User: The surface in question is a patch of helices and loops on the universal stress protein YxiE from Bacillota, covered by a 70-residue minibinder. What does it offer?

Target: MLCSKILVAYDGSDLSERSLEKAIEIAQMNAAIEMDILYTVDIPRTPYIVEDAFNSMQASMHQHGDDILAEAKAKLSSIENTFRFFKTEGQASQVILEHAEQHGCDLIVMGSRGLSGVKELLGSVSHHVVQYSSIPVFIVK

Starting binder: GKEKVKELAKLTKEKYKEALELIKDPKSKRRMIKFIQRQMKEFVKPVKDPEKAAKIALGIVDMMLYLARQ

Computed backbone of the complex, before any changes:
């Protein structure tokens, strides 16, 4: 078996949509392959954000994540594979790596970049995931 | 004072512009703009103290810039 459980990092960007599509192509090779679709909620504390504003932003980011995952769910409605959706707070690269280990994922599929148009081949999240992952990482461009 | 508020507003505008330049995905950019506008309306607009309002606005945009750099 090429892989058994794919972790897909998904943020709703065009690149993450292509990443999900590629993961679906892989999963369709065998109906027994499972997929975890992960959205990371990263809400940093910064100077001048008061507690009430932070709490409201946290709630807004969680709602935003729910809306984004609903878009991913629509793309999965016709596949036979088992898939689960996750929304996890934390720094994105750390959340991705910890999820893969804790949930027994054996392949990570993600875009080369997130929201940023950084000139480098890999964005900061994908670079960190590639550097520290103990499992294969499929980078989608 | 008024000078402090102007300094904070200038910094906020500069950071906002920088964050928008970093977000290349048009769909993600539109979502971020809408999200930030909502936070400004909810947490900055009702604040009566201009210096406090300017500090909160800067904090919201600092968060935006952090997320854009990820």
């Amino acid at each position: 078996m090429l892989c058994s459980k794919i972790l897909v990092a998904y943020d709703g960007s065009d690149l993450s949509e292509r990443s999900l599509e590629k993961a679906i192509e892989i999963a369709q090779m065998n109906a027994a392959i499972e997929m975890d679709i992960l959205y990371t909620v990263d809400i940093p504390r910064t100077p001048y954000i008061v507690e009430d504003a932070f709490n409201s932003m946290q709630a807004s980011m969680h709602q935003h994540g729910d809306d984004i995952l609903a878009e991913a769910k629509a793309k999965l409605s016709s596949i036979e594979n088992t898939f689960r959706f996750f929304k996890t707070e934390g720094q994105a690269s750390q959340v991705i790596l910890e999820h893969a280990e804790q949930h027994g994922c054996d392949l990570i599929v993600m875009g080369s970049r997130g929201l940023s148009g950084v000139k480098e081949l890999l964005g900061s999240v994908s670079h960190h995931v590639v550097q520290y992952s103990s499992i294969p990482v499929f980078i989608v461009k | 004072g008024k000078e402090k508020v102007k300094e904070l507003a200038k910094l906020t505008k500069e950071k906002y512009k920088e964050a928008l330049e970093l977000i290349k995905d048009p769909k993600s950019k539109r979502r971020m703009i809408k999200f930030i506008q909502r936070q400004m309306k909810e947490f900055v607009k009702p604040v009566k103290d201009p210096e406090k309002a300017a500090k909160i606005a800067l904090g919201i945009v600092d968060m935006m810039l952090y997320l854009a750099r990820q």

Model: On the target, a helix presents M57, S60 and H64, a loop supplies D42, P44 and Y48, and D14 and E17 form an acidic patch. All structures and binding outcomes here are computed, not measured. Each variant makes substitutions in the template, the best binder so far.

User: Binder K27 forms a salt bridge with target E17, and binder F43 rests against target D52, A53 and S56. With K27Y and F43R, is binding tightened or loosened?

Model: Loosened, by the look of the prediction. The variant has no reliable pose. Losing a charge pair or an aromatic contact could be responsible.

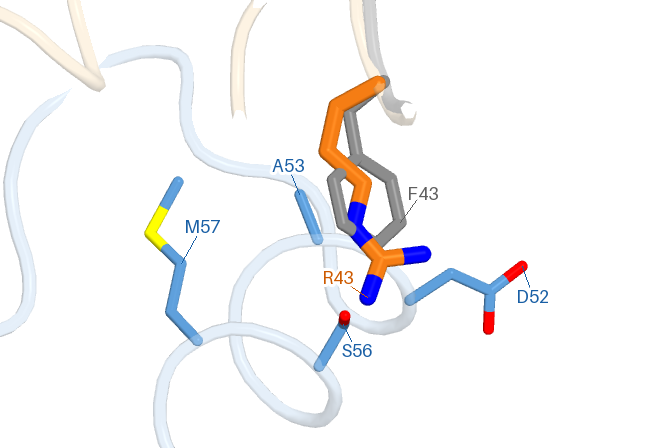
F43R overlaid on the earlier pose near target D52, A53, S56 and M57, with the old side chain gray, the new orange and target residues blue. Each close-up shows one of several predicted models, with close polar atoms joined by dashes; the text goes by what most predictions agree on, which may be fewer bonds.

User: Binder L58 only grazes target Y48. Will the target be bound less tightly after L58E?

Model: Yes, less tightly, as modelled. No dependable pose emerges, and so faint an original contact does little to explain the loss.

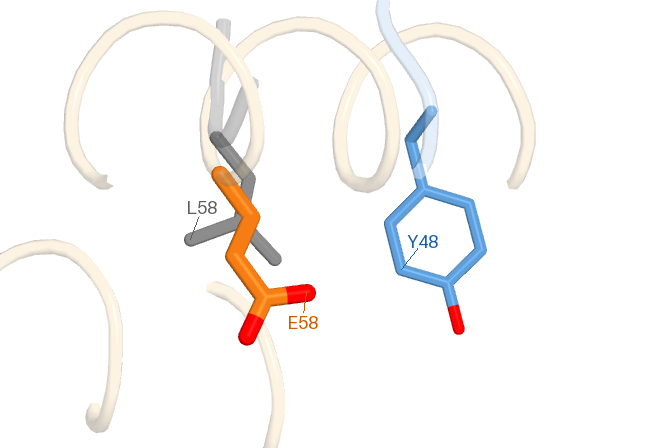
L58E beside target Y48.

User: Binder M63 lies against target I43, P44 and M57. Would swapping the template for the M63I variant improve binding?

Model: Yes, a large predicted improvement, and this becomes the template. Isoleucine keeps those partners and adds target I49. A backbone hydrogen bond forms between binder R69 and target S124, while one between binder G59 and target T46 disappears. The stiffer, branched side chain probably fits this hydrophobic patch better than flexible methionine.

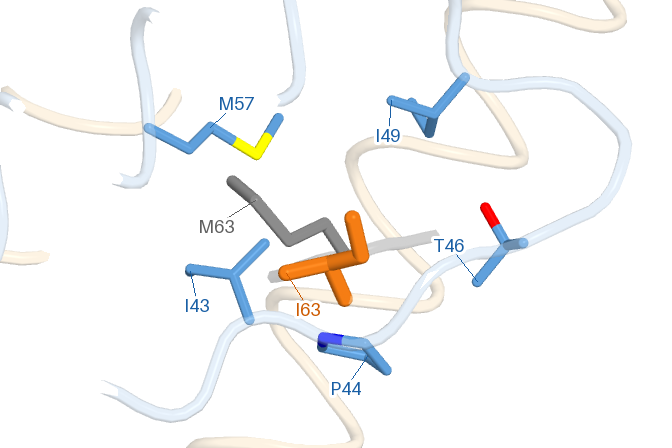
M63I among target I43, P44, T46, I49 and M57.

User: Binder F43 starts out against target D52, A53 and S56, and binder L67 brushes target D42 and I43. Is F43L with L67N a favorable change?

Model: Yes, favorable in the prediction, and both carry forward. Binder L43 keeps only target S56, while binder N67 hydrogen-bonds to the backbone of target D42. Binder K27 and R31 gain salt bridges to target D14 and E71 respectively, though the recent contacts with target I49 and S124 go. An amide may suit the loop backbone, but neither substitution can be credited alone.

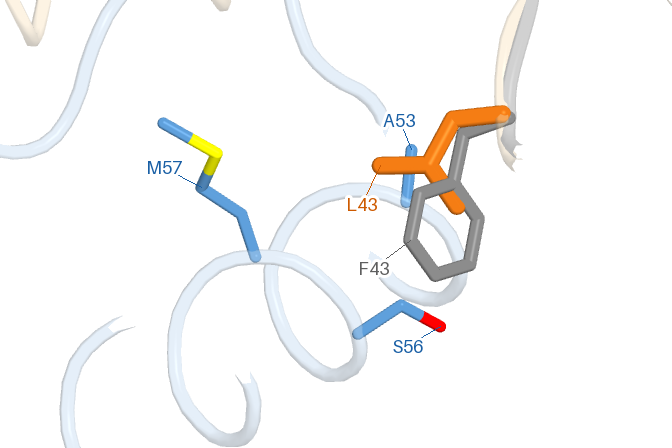
F43L near target A53, S56 and M57, with the old binder overlaid on the new pose.

User: Besides pairing with target E71, binder R31 hydrogen-bonds to the target's G12 backbone and lies along its H64 and I68. Binder I60 touches target M57. Is R31L with I60F an improvement over the template?

Model: No, it's a predicted step backward. Binder F60 still meets target M57, but binder L31 only skims the surface. Leucine cannot replace arginine's salt bridge or hydrogen bond, which may explain the decline.

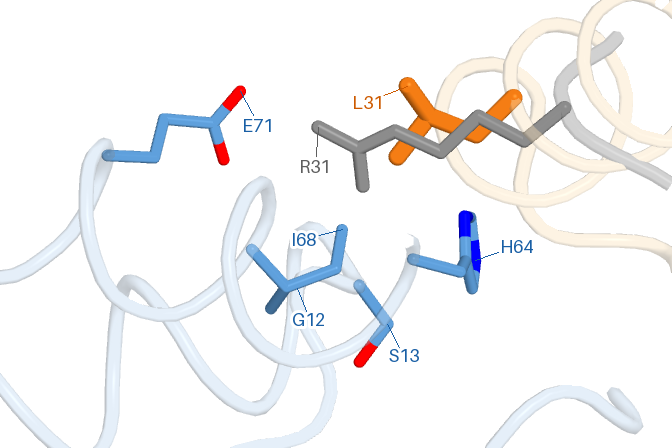
R31L near target G12, H64, I68 and E71.

User: Binder F35 sits against target M57, S60, M61 and H64, sharing that histidine with binder R31. Does the variant with R31H and F35Y outperform the template?

Model: No, it is predicted to underperform badly, and its placement is uncertain. Histidine is shorter than arginine and mostly neutral, while tyrosine brings a hydroxyl toward methionines. Either might disturb the fit.

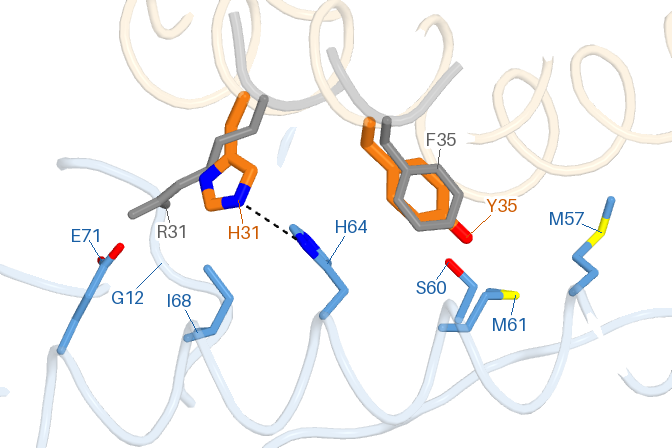
R31H and F35Y with target G12, M57, S60, M61, H64, I68 and E71.

User: Binder D25 touches target S13 and hydrogen-bonds to the backbone of target D14, despite their like charges. Binder Y66 hydrogen-bonds to target D42 and leans on target P44. Do D25N and Y66W tighten or loosen binding?

Model: They loosen it greatly, by the prediction. Binder W66 retains tyrosine's contacts, but binder N25 hardly reaches target D14, which also loses its salt bridge to binder K27. The aspartate's hydrogen bond may outweigh its repulsion, although tryptophan's bulk could also matter.

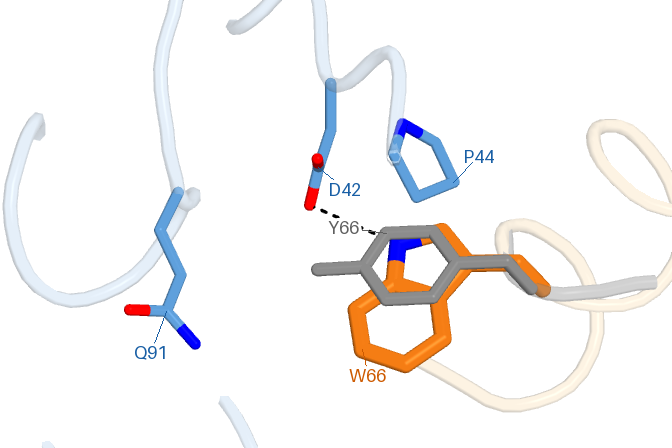
Y66W beside target D42, P44 and Q91.

User: Binder L43 contacts target S56, and binder I60 contacts target M57. Will the target be held less tightly after L43K and I60L?

Model: Yes, far less tightly in the model. Both contacts persist, and binder K43 even adds a hydrogen bond to target S60. However, binder Q39 leaves target M57 and binder I63 leaves target T46, so disturbed packing may cost more than the new bond returns.

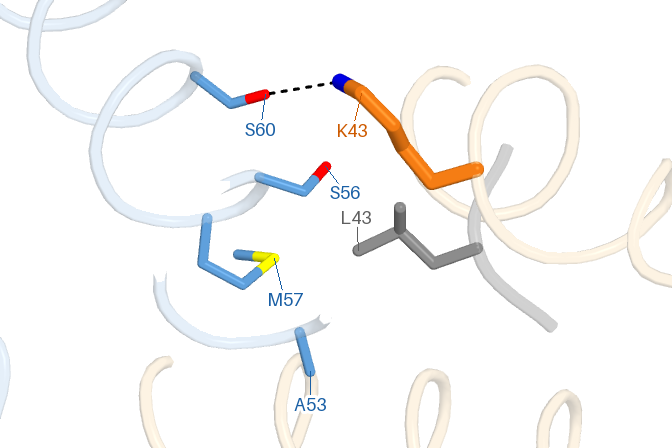
L43K near target A53, S56, M57 and S60.

User: Binder L58 now rests on target Y48, and binder I63 on target I43, P44, T46, M57 and M61. Would adopting L58I and I63V improve the template?

Model: No, a setback is expected. Binder I58 stays on target Y48, but binder V63 no longer reaches target I43 or T46. Valine is branched like isoleucine but a carbon smaller, and may underfill the site.

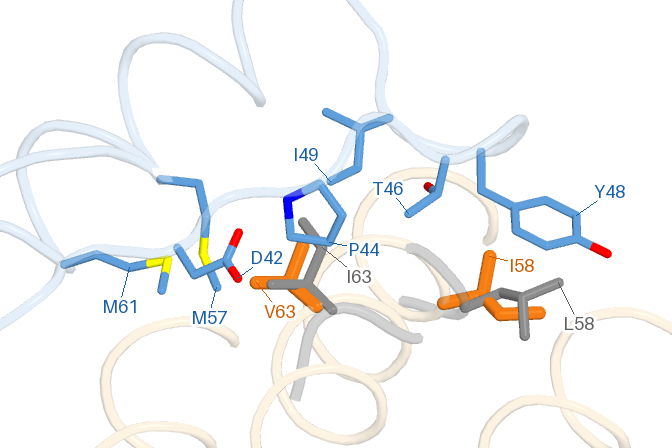
I63V and L58I with target P44, T46, Y48, M57 and M61.

User: Binder F35 spans target M57, S60, M61 and H64, while binder D62 hydrogen-bonds to target T46. Is F35W with D62T favorable?

Model: No, strongly unfavorable, as computed. Binder W35 hydrogen-bonds to target S60 and keeps target M61, but gives up its other partners. Binder T62 touches target T46 without the hydrogen bond. An oversized ring, the missing bond or both could be at fault.

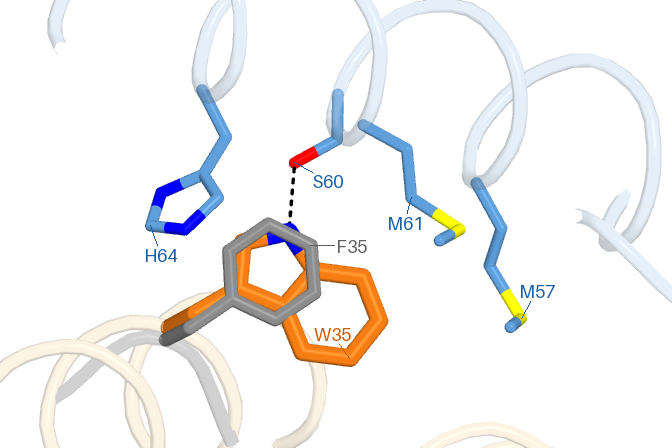
F35W against target M57, S60, M61 and H64.

User: Binder S28 lightly brushes target S13 and L115, and binder K55 lies on target Y48. Is the variant with S28I and K55L an improvement?

Model: No, it's a large step backward in predicted binding. Binder I28 settles against target S13, and binder L55 keeps target Y48. Binder K24 loses touch with target G117, but the contacts don't readily explain so large a drop.

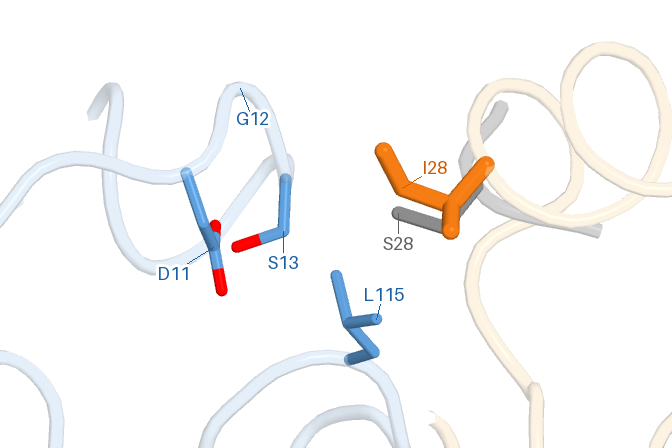
S28I near target D11, G12, S13 and L115.

User: Staying with that lysine on target Y48, does the K55R variant outperform the template?

Model: No, they are predicted to perform alike, so the template stays. Arginine only grazes target Y48, suggesting that close packing from this position is not essential.

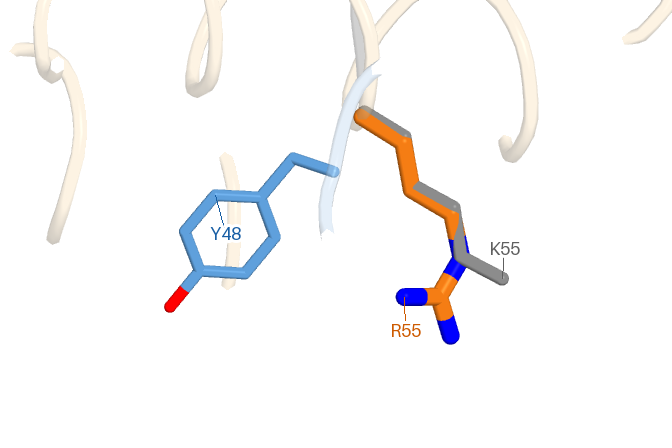
K55R beside target Y48.

User: Binder Q39 touches target M57 and hydrogen-bonds to target S60, while binder L58 meets target Y48. With Q39L and L58K, is binding tightened or loosened?

Model: Tightened, according to the prediction, and this variant is the new template. Binder L39 and K58 keep target M57 and Y48 respectively. Binder E42 takes over hydrogen bonding to target S60, and binder M64 gains target M61, though some other packing is lost. Leucine plausibly suits the methionine, and lysine can lay its hydrocarbon stem along a tyrosine ring, but their contributions can't be separated.

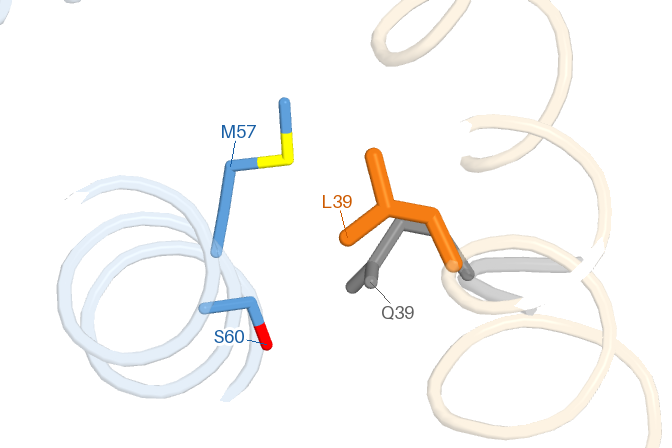
Q39L beside target M57 and S60.

User: Binder K27 now pairs with target E17 and E71, and binder L39 sits on target M57. Will the target be bound less tightly after K27R and L39F?

Model: Yes, much less tightly, as modelled. Binder R27 pairs with target D14 and E17 instead. Binder F39 spreads over target M57 and S60, and that serine loses its hydrogen bond to binder E42. The ring may crowd its neighbors, or the shifted salt bridge may serve less well.

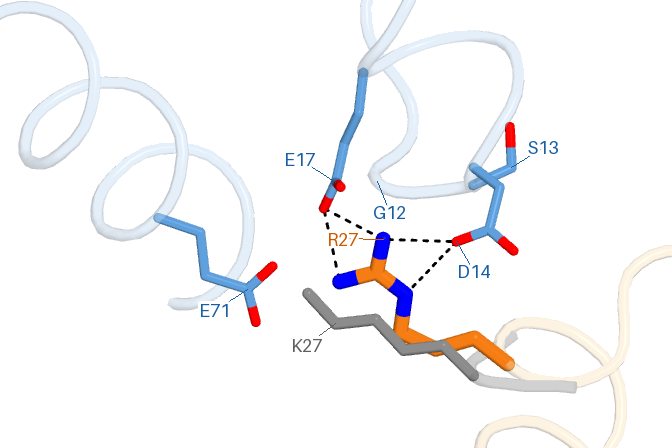
K27R near target D14, E17 and E71.

User: Binder K24 scarcely meets target S116, whereas binder R31 engages target G12, H64, I68 and E71. Is K24L with R31F a favorable change?

Model: No, the prediction is very unfavorable. Binder L24 remains peripheral, binder F31 retains only target H64, and binder K27 loses its bridge to target E17. A hydrophobic group again seems a poor substitute for arginine's polar contacts.

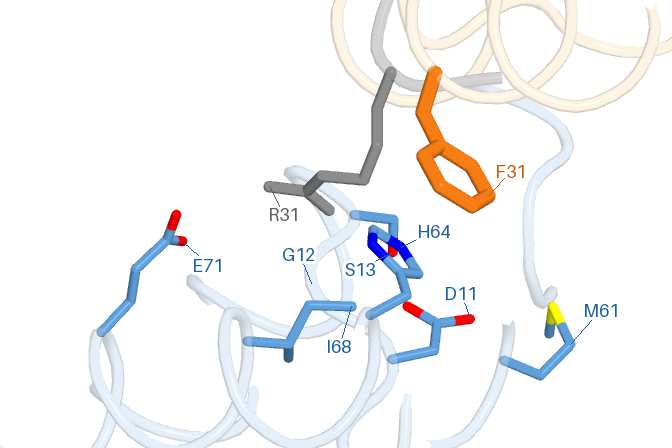
R31F near target G12, H64, I68 and E71.

User: Binder L8 rests on target Y48, and binder D25 lies against target S13 and D14, bonding to the latter's backbone. Is the variant with L8E and D25K an improvement over the template?

Model: No, it's a major predicted step backward, with no trustworthy pose. Lysine looks complementary to the acidic patch, but its side chain cannot accept a hydrogen bond as aspartate's can. Glutamate may also be a poor neighbor for target Y48.

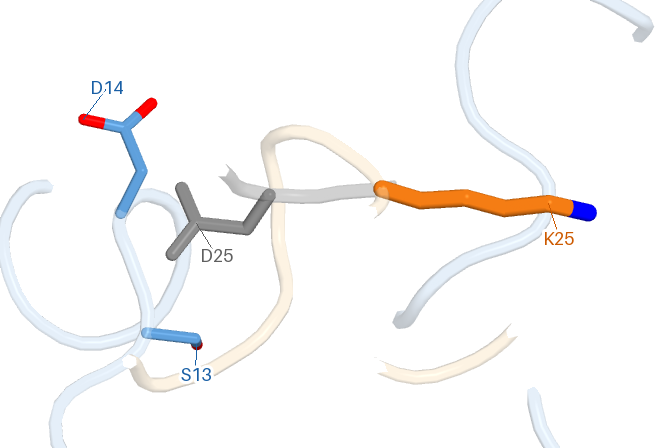
D25K overlaid on the earlier pose beside target S13 and D14.

User: Which design comes out best, and what does this target want from a binder?

Model: The best carries Q39L, F43L, L58K, M63I and L67N. It has a confidently modelled interface and is predicted to bind far better than the start.

Final binder: GKEKVKELAKLTKEKYKEALELIKDPKSKRRMIKFIQRLMKELVKPVKDPEKAAKIAKGIVDIMLYNARQ

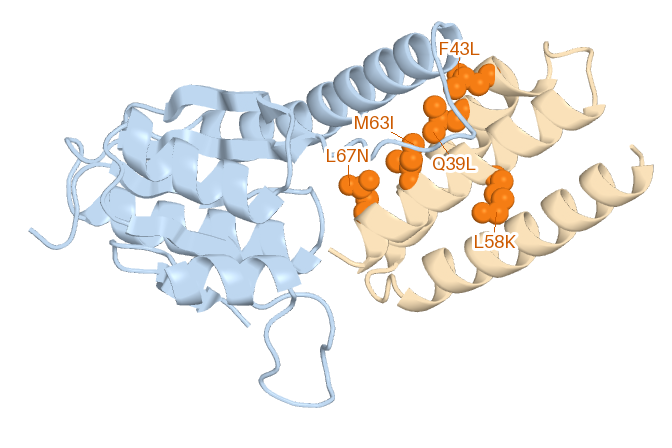
The final complex, with the target pale blue, the binder pale orange and side chains that differ from the start as orange spheres.

The predictions favor medium-sized hydrophobic side chains around target M57 and M61. Binder I63 is the clearest case, being the only gain traced to a single substitution, with binder F35, L39 and L43 alongside it.

Around that center they favor specific polar partners: binder K27 and R31 for target E17 and E71, binder D25 for the target's D14 backbone, binder E42 for target S60, and binder Y66 and N67 for target D42. Binder L8, K55 and K58 cover target Y48, with arginine tolerated at 55.

They disfavor glutamate at binder position 58. More tentatively, since these substitutions come in pairs, they disfavor replacing binder R31 or D25, enlarging the ring at 35, adding one at 39, putting positive charge at 43, or shrinking 63 to valine.